# Nanobody variants against a Streptomyces HU protein

An arginine on one of the target's helices forms a charged landmark at the binding site, where it meets both acidic and basic side chains of the starting nanobody. The target is an HU family DNA-binding protein from Streptomyces. None of these nanobodies has been made or assayed, and all structures and effects on binding are computed.

Target sequence: MTTHVQPKTDLNKGELADALAAELGISRRQARLAVEGVFDLIARAVSAGHTVTISNFGSWRPEEKPARAARNPFTGERVQVPARGGMRWRTSPRLREHLRDGTAATIRKHPKGTLRAGGDVA

Starting nanobody: QVQLVESGGGLAKPGGSLRLSCVATGTIDDMVLAGWYRQAPGKDRELVAEIYGTTFVNYADSVKGRFTISRDDAKNAVYLQMSDLKSEDTAVYYCNILSAPDTFRIGGGRSYWGQGTRVTVSS

Structure prediction before any mutation:
Amino acid sequence: MTTHVQPKTDLNKGELADALAAELGISRRQARLAVEGVFDLIARAVSAGHTVTISNFGSWRPEEKPARAARNPFTGERVQVPARGGMRWRTSPRLREHLRDGTAATIRKHPKGTLRAGGDVA
Amino acid sequence: QVQLVESGGGLAKPGGSLRLSCVATGTIDDMVLAGWYRQAPGKDRELVAEIYGTTFVNYADSVKGRFTISRDDAKNAVYLQMSDLKSEDTAVYYCNILSAPDTFRIGGGRSYWGQGTRVTVSS
């Protein structure tokens, strides 16, 4: 059992879920449901006008982009761009420090070396 | 009882190829992580390759470009295609599989190890 998955390439959702399954010792199906559930909840909360904050990682909050006038770049015609909903991300200061230093980050309250998925490797 | 049956080891010349296979027998749940480790005489066991799901793969630097890990979930099998073999690849190779039941229980996975298959690369 690995202690923590160390990603060495870009990850899509499925690959993130596969890594989570290994870290927690749960099936790939359950890991996928968990990843999807977390991001579904974030999307629904922000769509309903609420902020979602993950300590030591960052926050998502609703942002309204107002109506504005613009010109069609091909015709020069004035058009009105309607107001639209948006979402604003903000990286936490602590995560920003890790990104600057190239150091490993964790958002877990129980630091490295605590509860692990599965049994120990022989 | 789950057992991992390894095969495909043996003697090879430098520049040659071998294909290692690892098949789980018995009832195995979801194979969430699989990998190959090796141990040369007088050295610590080291990771060679691991695969999470079907596309997320990590290799030891010493084997990148020469070895390829793959899996077949229908057969509960893990493979290591070894090409351009070198004398430093001589070792006993071990298969490792983490299996997890489809119940929501963190830490419910089980890790299984094979008994090893010997690979010798010599002139």
């Amino acid at each position: 059992m690995t202690t923590h998955v160390q990603p060495k390439t870009d990850l899509n959702k499925g690959e993130l879920a596969d890594a989570l399954a290994a870290e927690l010792g749960i099936s790939r199906r359950q890991a996928r449901l968990a990843v999807e559930g977390v991001f579904d909840l974030i999307a629904r909360a922000v769509s309903a006008g609420h902020t979602v904050t993950i300590s030591n990682f960052g926050s998502w909050r609703p942002e309204e982009k107002p109506a504005r006038a613009a010109r069609n770049p091909f015709t020069g015609e004035r058009v009105q761009v309607p107001a639209r909903g948006g979402m604003r991300w903000r990286t936490s200061p602590r995560l920003r420090e890790h990104l600057r230093d190239g150091t490993a980050a964790t958002i877990r309250k129980h630091p490295k070396g605590t509860l692990r998925a599965g049994g120990d490797v022989a | 009882q789950v057992q991992l049956v390894e095969s495909g080891g043996g003697l090879a010349k430098p520049g040659g190829s071998l294909r290692l296979s690892c098949v789980a027998t018995g009832t195995i749940d979801d194979m969430v992580l699989a990998g190959w480790y090796r141990q040369a005489p007088g050295k610590d066991r080291e990771l060679v390759a691991e695969i999470y799901g079907t596309t997320f793969v990590n290799y030891a630097d010493s084997v990148k470009g020469r070895f390829t890990i793959s899996r077949d979930d229908a057969k509960n099998a893990v493979y290591l295609q070894m090409s351009d073999l070198k004398s430093e690849d001589t070792a006993v190779y071990y298969c490792n599989i983490l299996s997890a039941p489809d119940t929501f229980r963190i830490g419910g996975g089980r890790s299984y190890w094979g008994q090893g298959t010997r690979v010798t690369v010599s002139s």

Residues are numbered sequentially along each chain, without an antibody numbering scheme, and every change is in the binder. The landmark, target Arg28, forms salt bridges with binder Asp30 and Asp73 and lies near binder Arg71. CDR1 covers target Ala21 and Ala22, CDR2 meets the N-terminal loop and adjoining helix, and CDR3 runs along target Leu24 to Gln30. Each mutant is built on and compared with the current lead, initially the starting design.

## Leu33Ile/Phe56Trp/Asn58Gly

With Leu33Ile/Phe56Trp/Asn58Gly, predicted affinity rises, and this mutant becomes the current lead. In CDR1, Ile33 keeps the contact with target Ala22 and adds Arg116. In CDR2, Trp56 retains the phenylalanine's packing against target Val5, Pro7, Leu11 and Ala19, reaches Gln6, and hydrogen-bonds to the Glu15 backbone. An indole suits this patch because it combines a broad nonpolar face with a hydrogen-bond donor. Gly58 gives up the asparagine's contact with target Lys8 and only grazes Thr3 to Val5.

The pose also shifts, bringing binder Glu50 against target Val5 and into a salt bridge with Arg116. This mutant alone cannot apportion the gain among its changes.

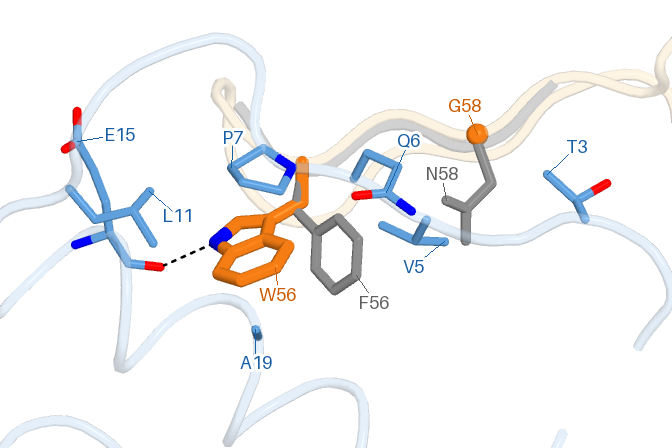
Phe56Trp and Asn58Gly near target Val5, Pro7, Leu11 and Glu15, with the old binder laid onto the new pose, old side chains gray, new ones orange and target residues blue. Here and below, any dashes link polar atoms that lie close in one sampled model; the discussion ignores those that don't recur across predictions.

## Leu98Met/Phe104Ser

The CDR3 pair Leu98Met/Phe104Ser is predicted to be strongly deleterious. In the current lead, Leu98 skims target Gly25 and Phe104 rests on Gln30. Serine removes an aromatic packing surface, but the mutant has no reliable pose to show which change matters.

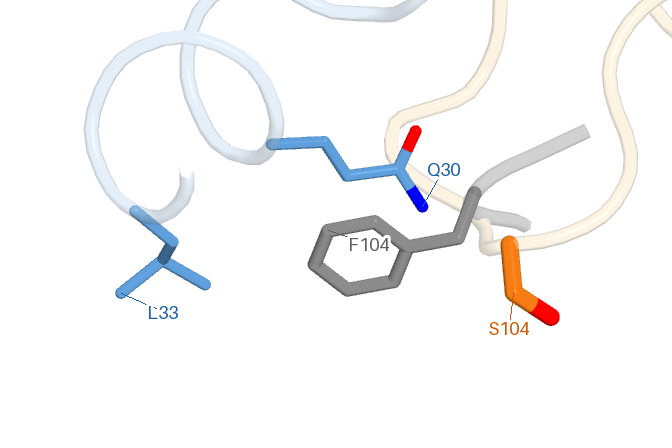
Phe104Ser beside target Gln30 and Leu33, with the mutant laid onto the earlier design's pose.

## Gly58Asn/Thr103Ser/Ser111Asp

Gly58Asn/Thr103Ser/Ser111Asp is predicted to diminish binding. Beforehand, Gly58 lies by the target's N-terminus, and in CDR3, Thr103 brushes target Gln30 while Ser111 packs against Ala117. Asn58 restores bulk and Asp111 adds a charge beside a nonpolar residue. Either could be costly, but the pose is too uncertain to tell.

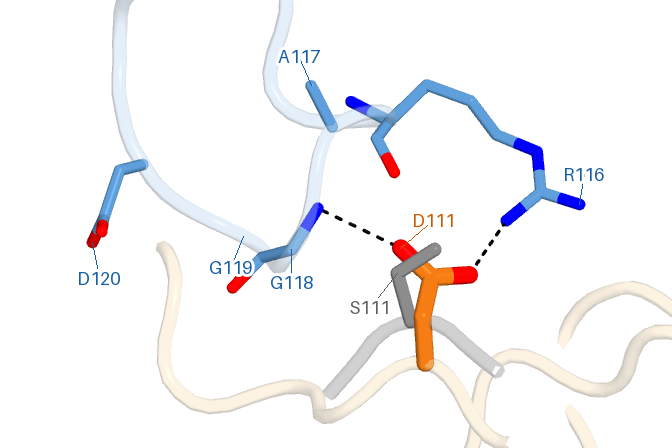
Ser111Asp beside the target segment from Arg116 to Asp120.

## Gly108Tyr

Gly108Tyr, in CDR3, is predicted to be neutral and is not retained. Like glycine, tyrosine makes only glancing contact with target Gly25, so the ring apparently finds little to pack against. A new salt bridge between binder Arg45 and target Asp120 brings no evident benefit.

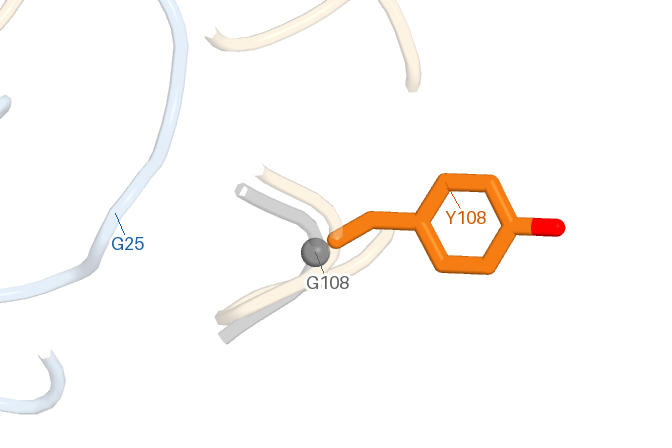
Gly108Tyr next to target Gly25.

## Thr55Val/Trp56Phe

The modelled interface deteriorates with Thr55Val/Trp56Phe. In the current lead, CDR2 residue Thr55 packs on target Pro7, Leu11 and Glu15, hydrogen-bonds to Glu15, and pairs its backbone with that of Lys8. Valine lacks the hydroxyl, and phenylalanine lacks the donor that Trp56 offers the Glu15 backbone. With no dependable pose, this mutant does not separate those losses.

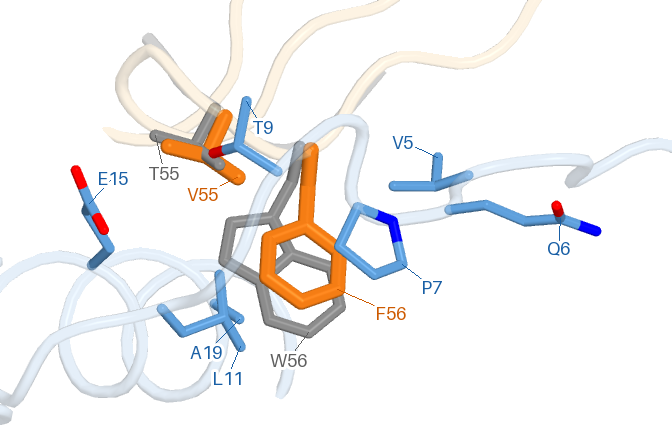
Thr55Val and Trp56Phe near target Val5, Pro7, Leu11 and Glu15.

## Pro101His

Pro101His leaves predicted affinity about level, and the current lead stands. This CDR3 position is peripheral: proline grazes target Ser27, and histidine grazes Ser27 and Gln30. Binder Asp102 and Phe104 lose their contacts with Gln30 at no clear cost.

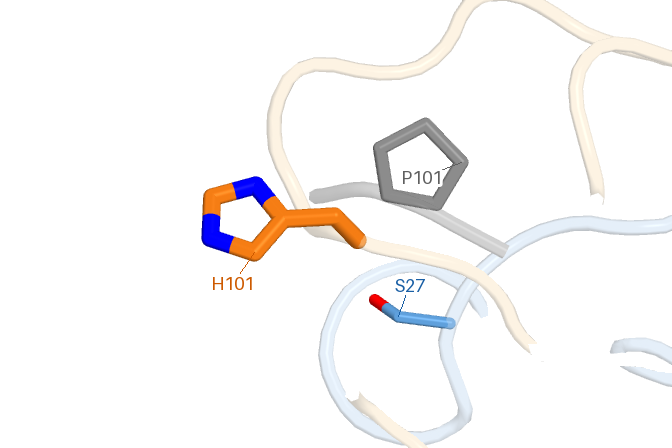
Pro101His next to target Ser27.

## Thr55Trp

Thr55Trp is predicted to destabilize the complex. Threonine fits against target Pro7, Leu11 and Glu15 while its backbone bonds to Lys8. An indole may be too large for that space, although the mutant's pose is too doubtful to confirm a clash.

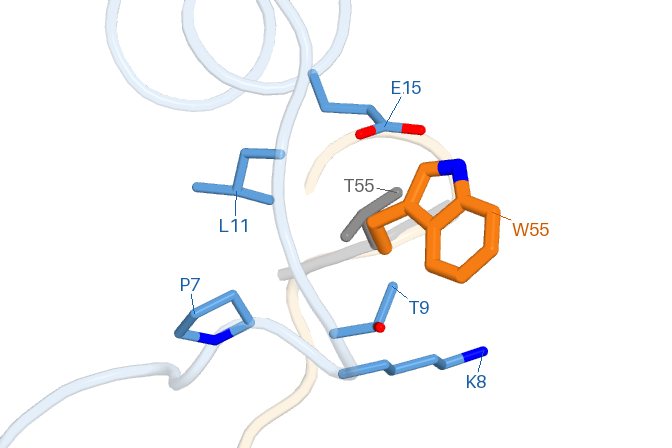
Thr55Trp near target Pro7, Lys8, Leu11 and Glu15.

## Thr55Val

On its own, Thr55Val is predicted to boost binding, and it joins the current lead. Valine preserves the packing on target Pro7, Leu11 and Glu15 and the backbone bond to Lys8. The hydrogen bond to Glu15 disappears, as do the contacts of binder Asp102 and Phe104 with target Gln30.

Valine is shaped like threonine but is easier to remove from water, so compact nonpolar packing seems to matter more here than the hydroxyl. The result also points to Phe56 as the liability in Thr55Val/Trp56Phe, which differs from this mutant only there.

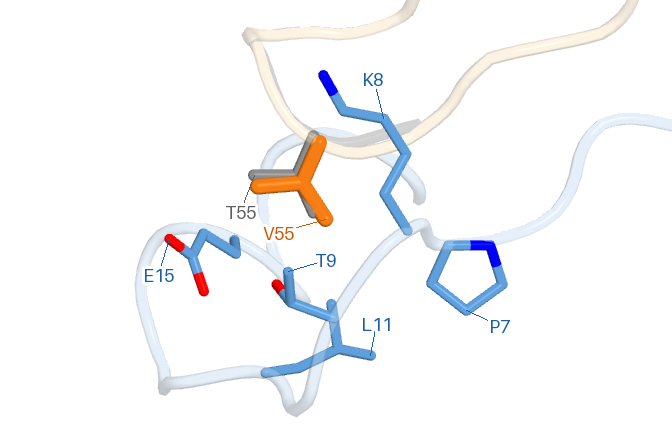
Thr55Val near target Pro7, Lys8, Leu11 and Glu15.

## Gly58Lys/Leu98Pro

Predicted affinity falls steeply with Gly58Lys/Leu98Pro, and no credible pose emerges. Lysine could crowd target Thr3 to Val5, which Gly58 lightly touches. Proline replaces a leucine now packed on target Ala117 and could distort the base of CDR3. Neither explanation is isolated.

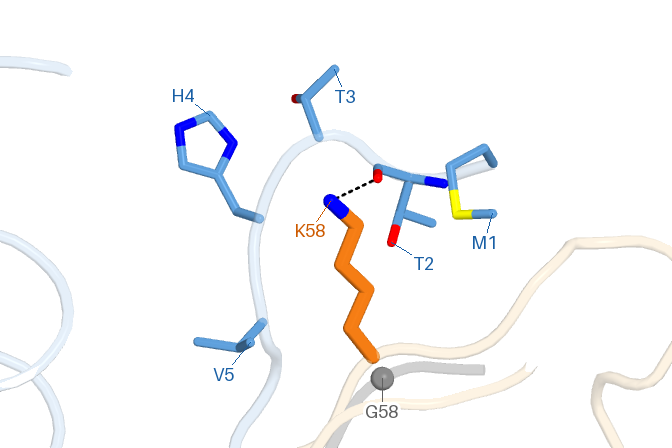
Gly58Lys beside the target's N-terminus, Met1 to Val5.

## Ile33Val/Trp56Phe/Leu98Lys

Ile33Val/Trp56Phe/Leu98Lys is predicted to destabilize the complex severely. The shorter Val33 keeps target Ala22 but loses Arg116. Phe56 covers the same residues as tryptophan without bonding to the Glu15 backbone, and Lys98 finds no lasting partner where leucine packed on Ala117. Binder Tyr37 also loses a hydrogen bond to target Arg116. The damage may therefore come from both the N-terminal patch and the C-terminal loop.

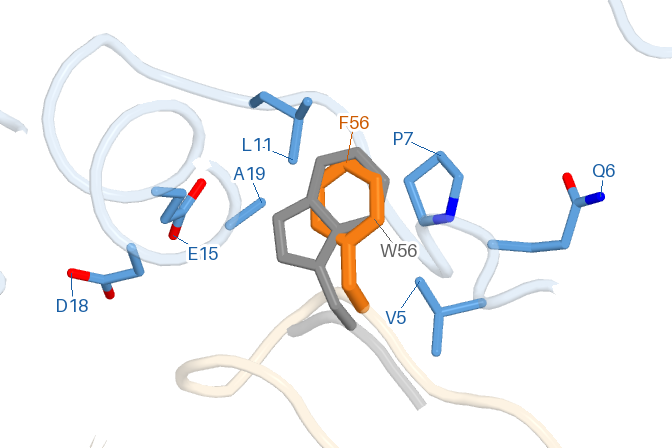
Trp56Phe among target Val5, Pro7, Leu11, Glu15 and Ala19.

## Gly53Lys/Leu98Tyr/Gly108Leu

The modelled interface deteriorates sharply with Gly53Lys/Leu98Tyr/Gly108Leu. Gly53, in CDR2, sits at the edge of target Asp18 and Arg28, Leu98 packs on Ala117, and Gly108 skims Gly25. Every change adds bulk, and the resulting pose is unreliable. Since position 108 tolerated tyrosine, the other changes are likelier causes.

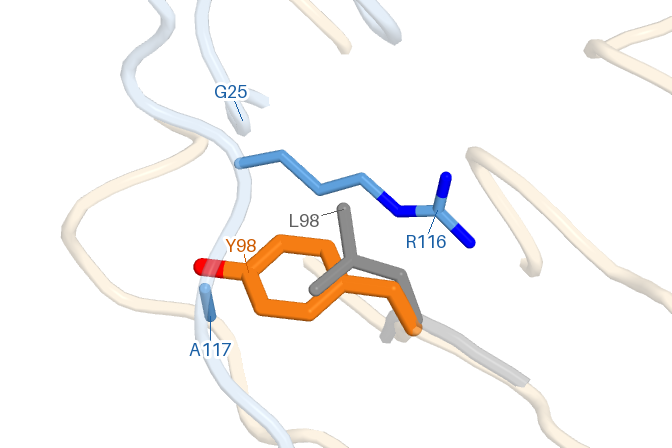
Leu98Tyr near target Gly25, Arg116 and Ala117, with the mutant laid onto the earlier design's pose.

## Tyr52Trp/Ile106Pro

Tyr52Trp/Ile106Pro is predicted to be beneficial, and both changes pass into the current lead. In CDR2, Trp52 keeps the tyrosine's contacts with target Val5, Ala19 and Ala22 and extends to Glu23. Small alanines plausibly leave room for a wide ring against this helix. In CDR3, Pro106 trades the isoleucine's contacts with target Leu24 and Leu115 for Ile26, and may stiffen the loop.

Binder Phe104 also settles on target Ile26. Binder Glu50 and Asp102 gain hydrogen bonds to target Thr3 and Gln30, respectively, while binder Tyr37 loses its bond to Arg116. The benefit cannot be assigned to either change alone.

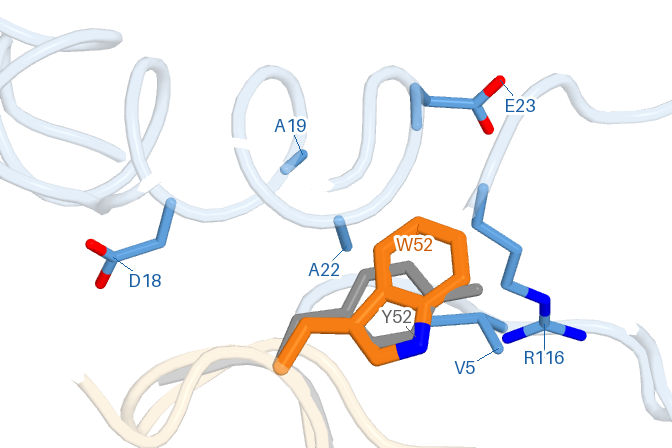
Tyr52Trp against target Val5, Ala19, Ala22 and Glu23.

## Gly109Phe

Gly109Phe is predicted to stabilize the complex and is carried forward. This CDR3 glycine had only marginal contact with target Gly25 and Ala117, whereas phenylalanine packs on Ala22 and Gly25. The ring probably fills space left by these small residues, which tyrosine at position 108 did not appear to do. Binder Gly108 gains a backbone hydrogen bond with target Gly25, and binder Val32 gains contact with Ser27, though binder Tyr37 leaves target Val121.

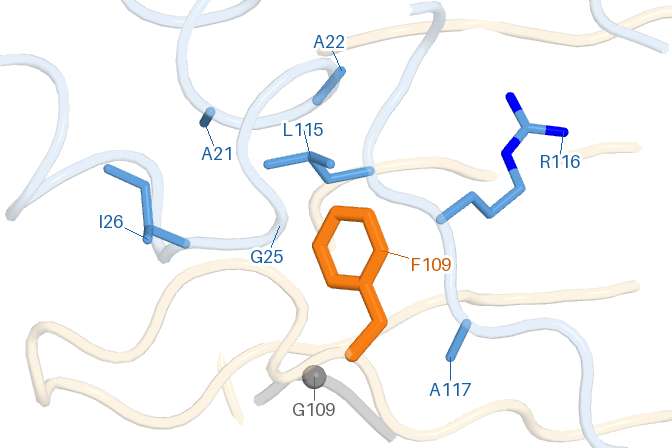
Gly109Phe near target Ala22, Gly25 and Ile26.

## Asp30Asn/Phe104Tyr

Predicted affinity falls with Asp30Asn/Phe104Tyr. In CDR1, Asn30 still touches target Ser27 and bonds to the Arg28 backbone, but the uncharged amide loses the salt bridge and packing with Arg28. Tyr104 has no consistent contact where phenylalanine lay on target Ile26. New CDR3 backbone bonds to target Ser27 and Gly25 evidently do not compensate, and packing on Ser27 and Arg29 also thins.

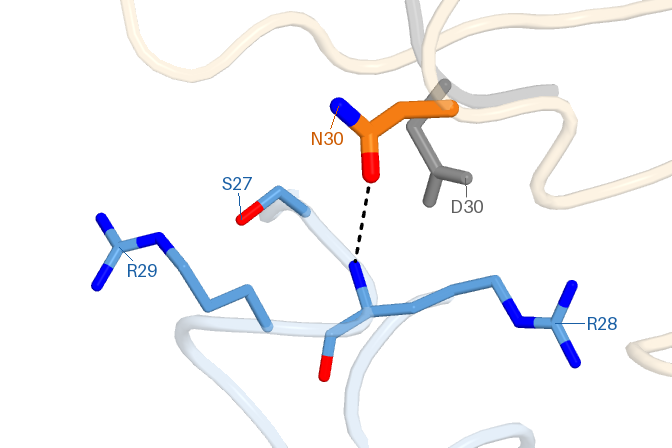
Asp30Asn beside target Ser27, Arg28 and Arg29.

## Asp30His/Phe104Tyr

Asp30His/Phe104Tyr is predicted to diminish binding greatly. His30 packs on and hydrogen-bonds to target Arg28 but loses the salt bridge and the Ser27 contact, while Tyr104 lies on Gln30 instead of Ile26. The pose shifts, and binder Asp73 loses its salt bridge to target Arg28, which pairs with binder Asp102 instead. Because this mutant and the preceding one share Tyr104, the larger drop points to histidine, perhaps because its ring fits poorly where aspartate sat.

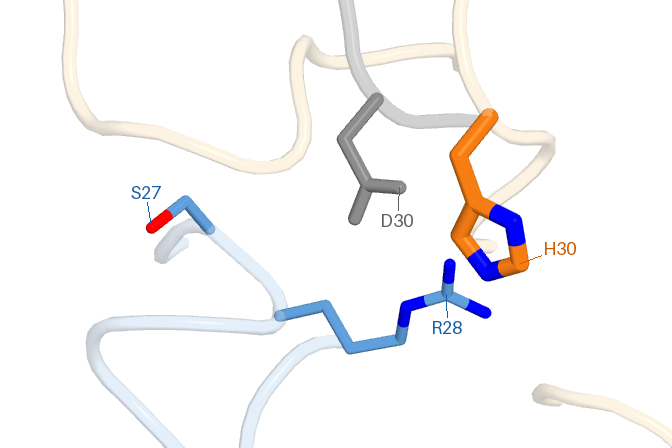
Asp30His beside target Ser27 and Arg28.

## The final design

The best design overall carries Leu33Ile/Tyr52Trp/Thr55Val/Phe56Trp/Asn58Gly/Ile106Pro/Gly109Phe. Its predicted binding is far better than that of the starting nanobody, though confidence in the modelled interface is only moderate.

Final sequence: QVQLVESGGGLAKPGGSLRLSCVATGTIDDMVIAGWYRQAPGKDRELVAEIWGTVWVGYADSVKGRFTISRDDAKNAVYLQMSDLKSEDTAVYYCNILSAPDTFRPGGFRSYWGQGTRVTVSS

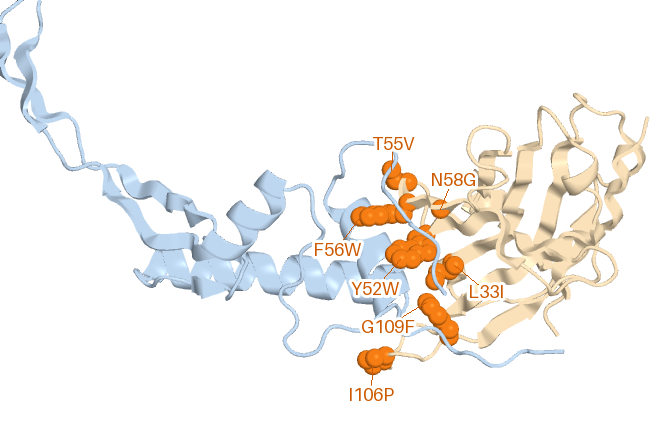
The final complex, with the target pale blue, the binder pale orange and side chains that differ from the start as orange spheres.

## What the target wants from a binder

The predictions favor broad rings over the target's nonpolar surface. Binder Trp56 covers the patch from target Val5 to Ala19 and bonds to the Glu15 backbone, Phe109 covers Ala22 and Gly25, and Trp52 lies across Ala19 to Glu23. Position 55 is best served by compact, nonpolar valine. Phe104 and Pro106 give target Ile26 nonpolar partners, while Ile33 and Leu98 meet Arg116, although none of these was changed alone.

The models also favor acidic partners for the target's arginines: binder Asp30 and Asp73 for Arg28, Asp102 for Arg29, and Glu50 for Arg116. Backbone hydrogen bonds from CDR2 to target Gln6 and Lys8, and from CDR3 to Leu24 and Gly25, complete the interface.

The predictions argue against tryptophan at binder position 55 and phenylalanine at 56, and show no gain from His101 or Tyr108. Replacing Asp30, Leu98 or Phe104, or enlarging Gly58, accompanied weaker predicted binding each time, but always alongside other changes, so those cautions are less firm.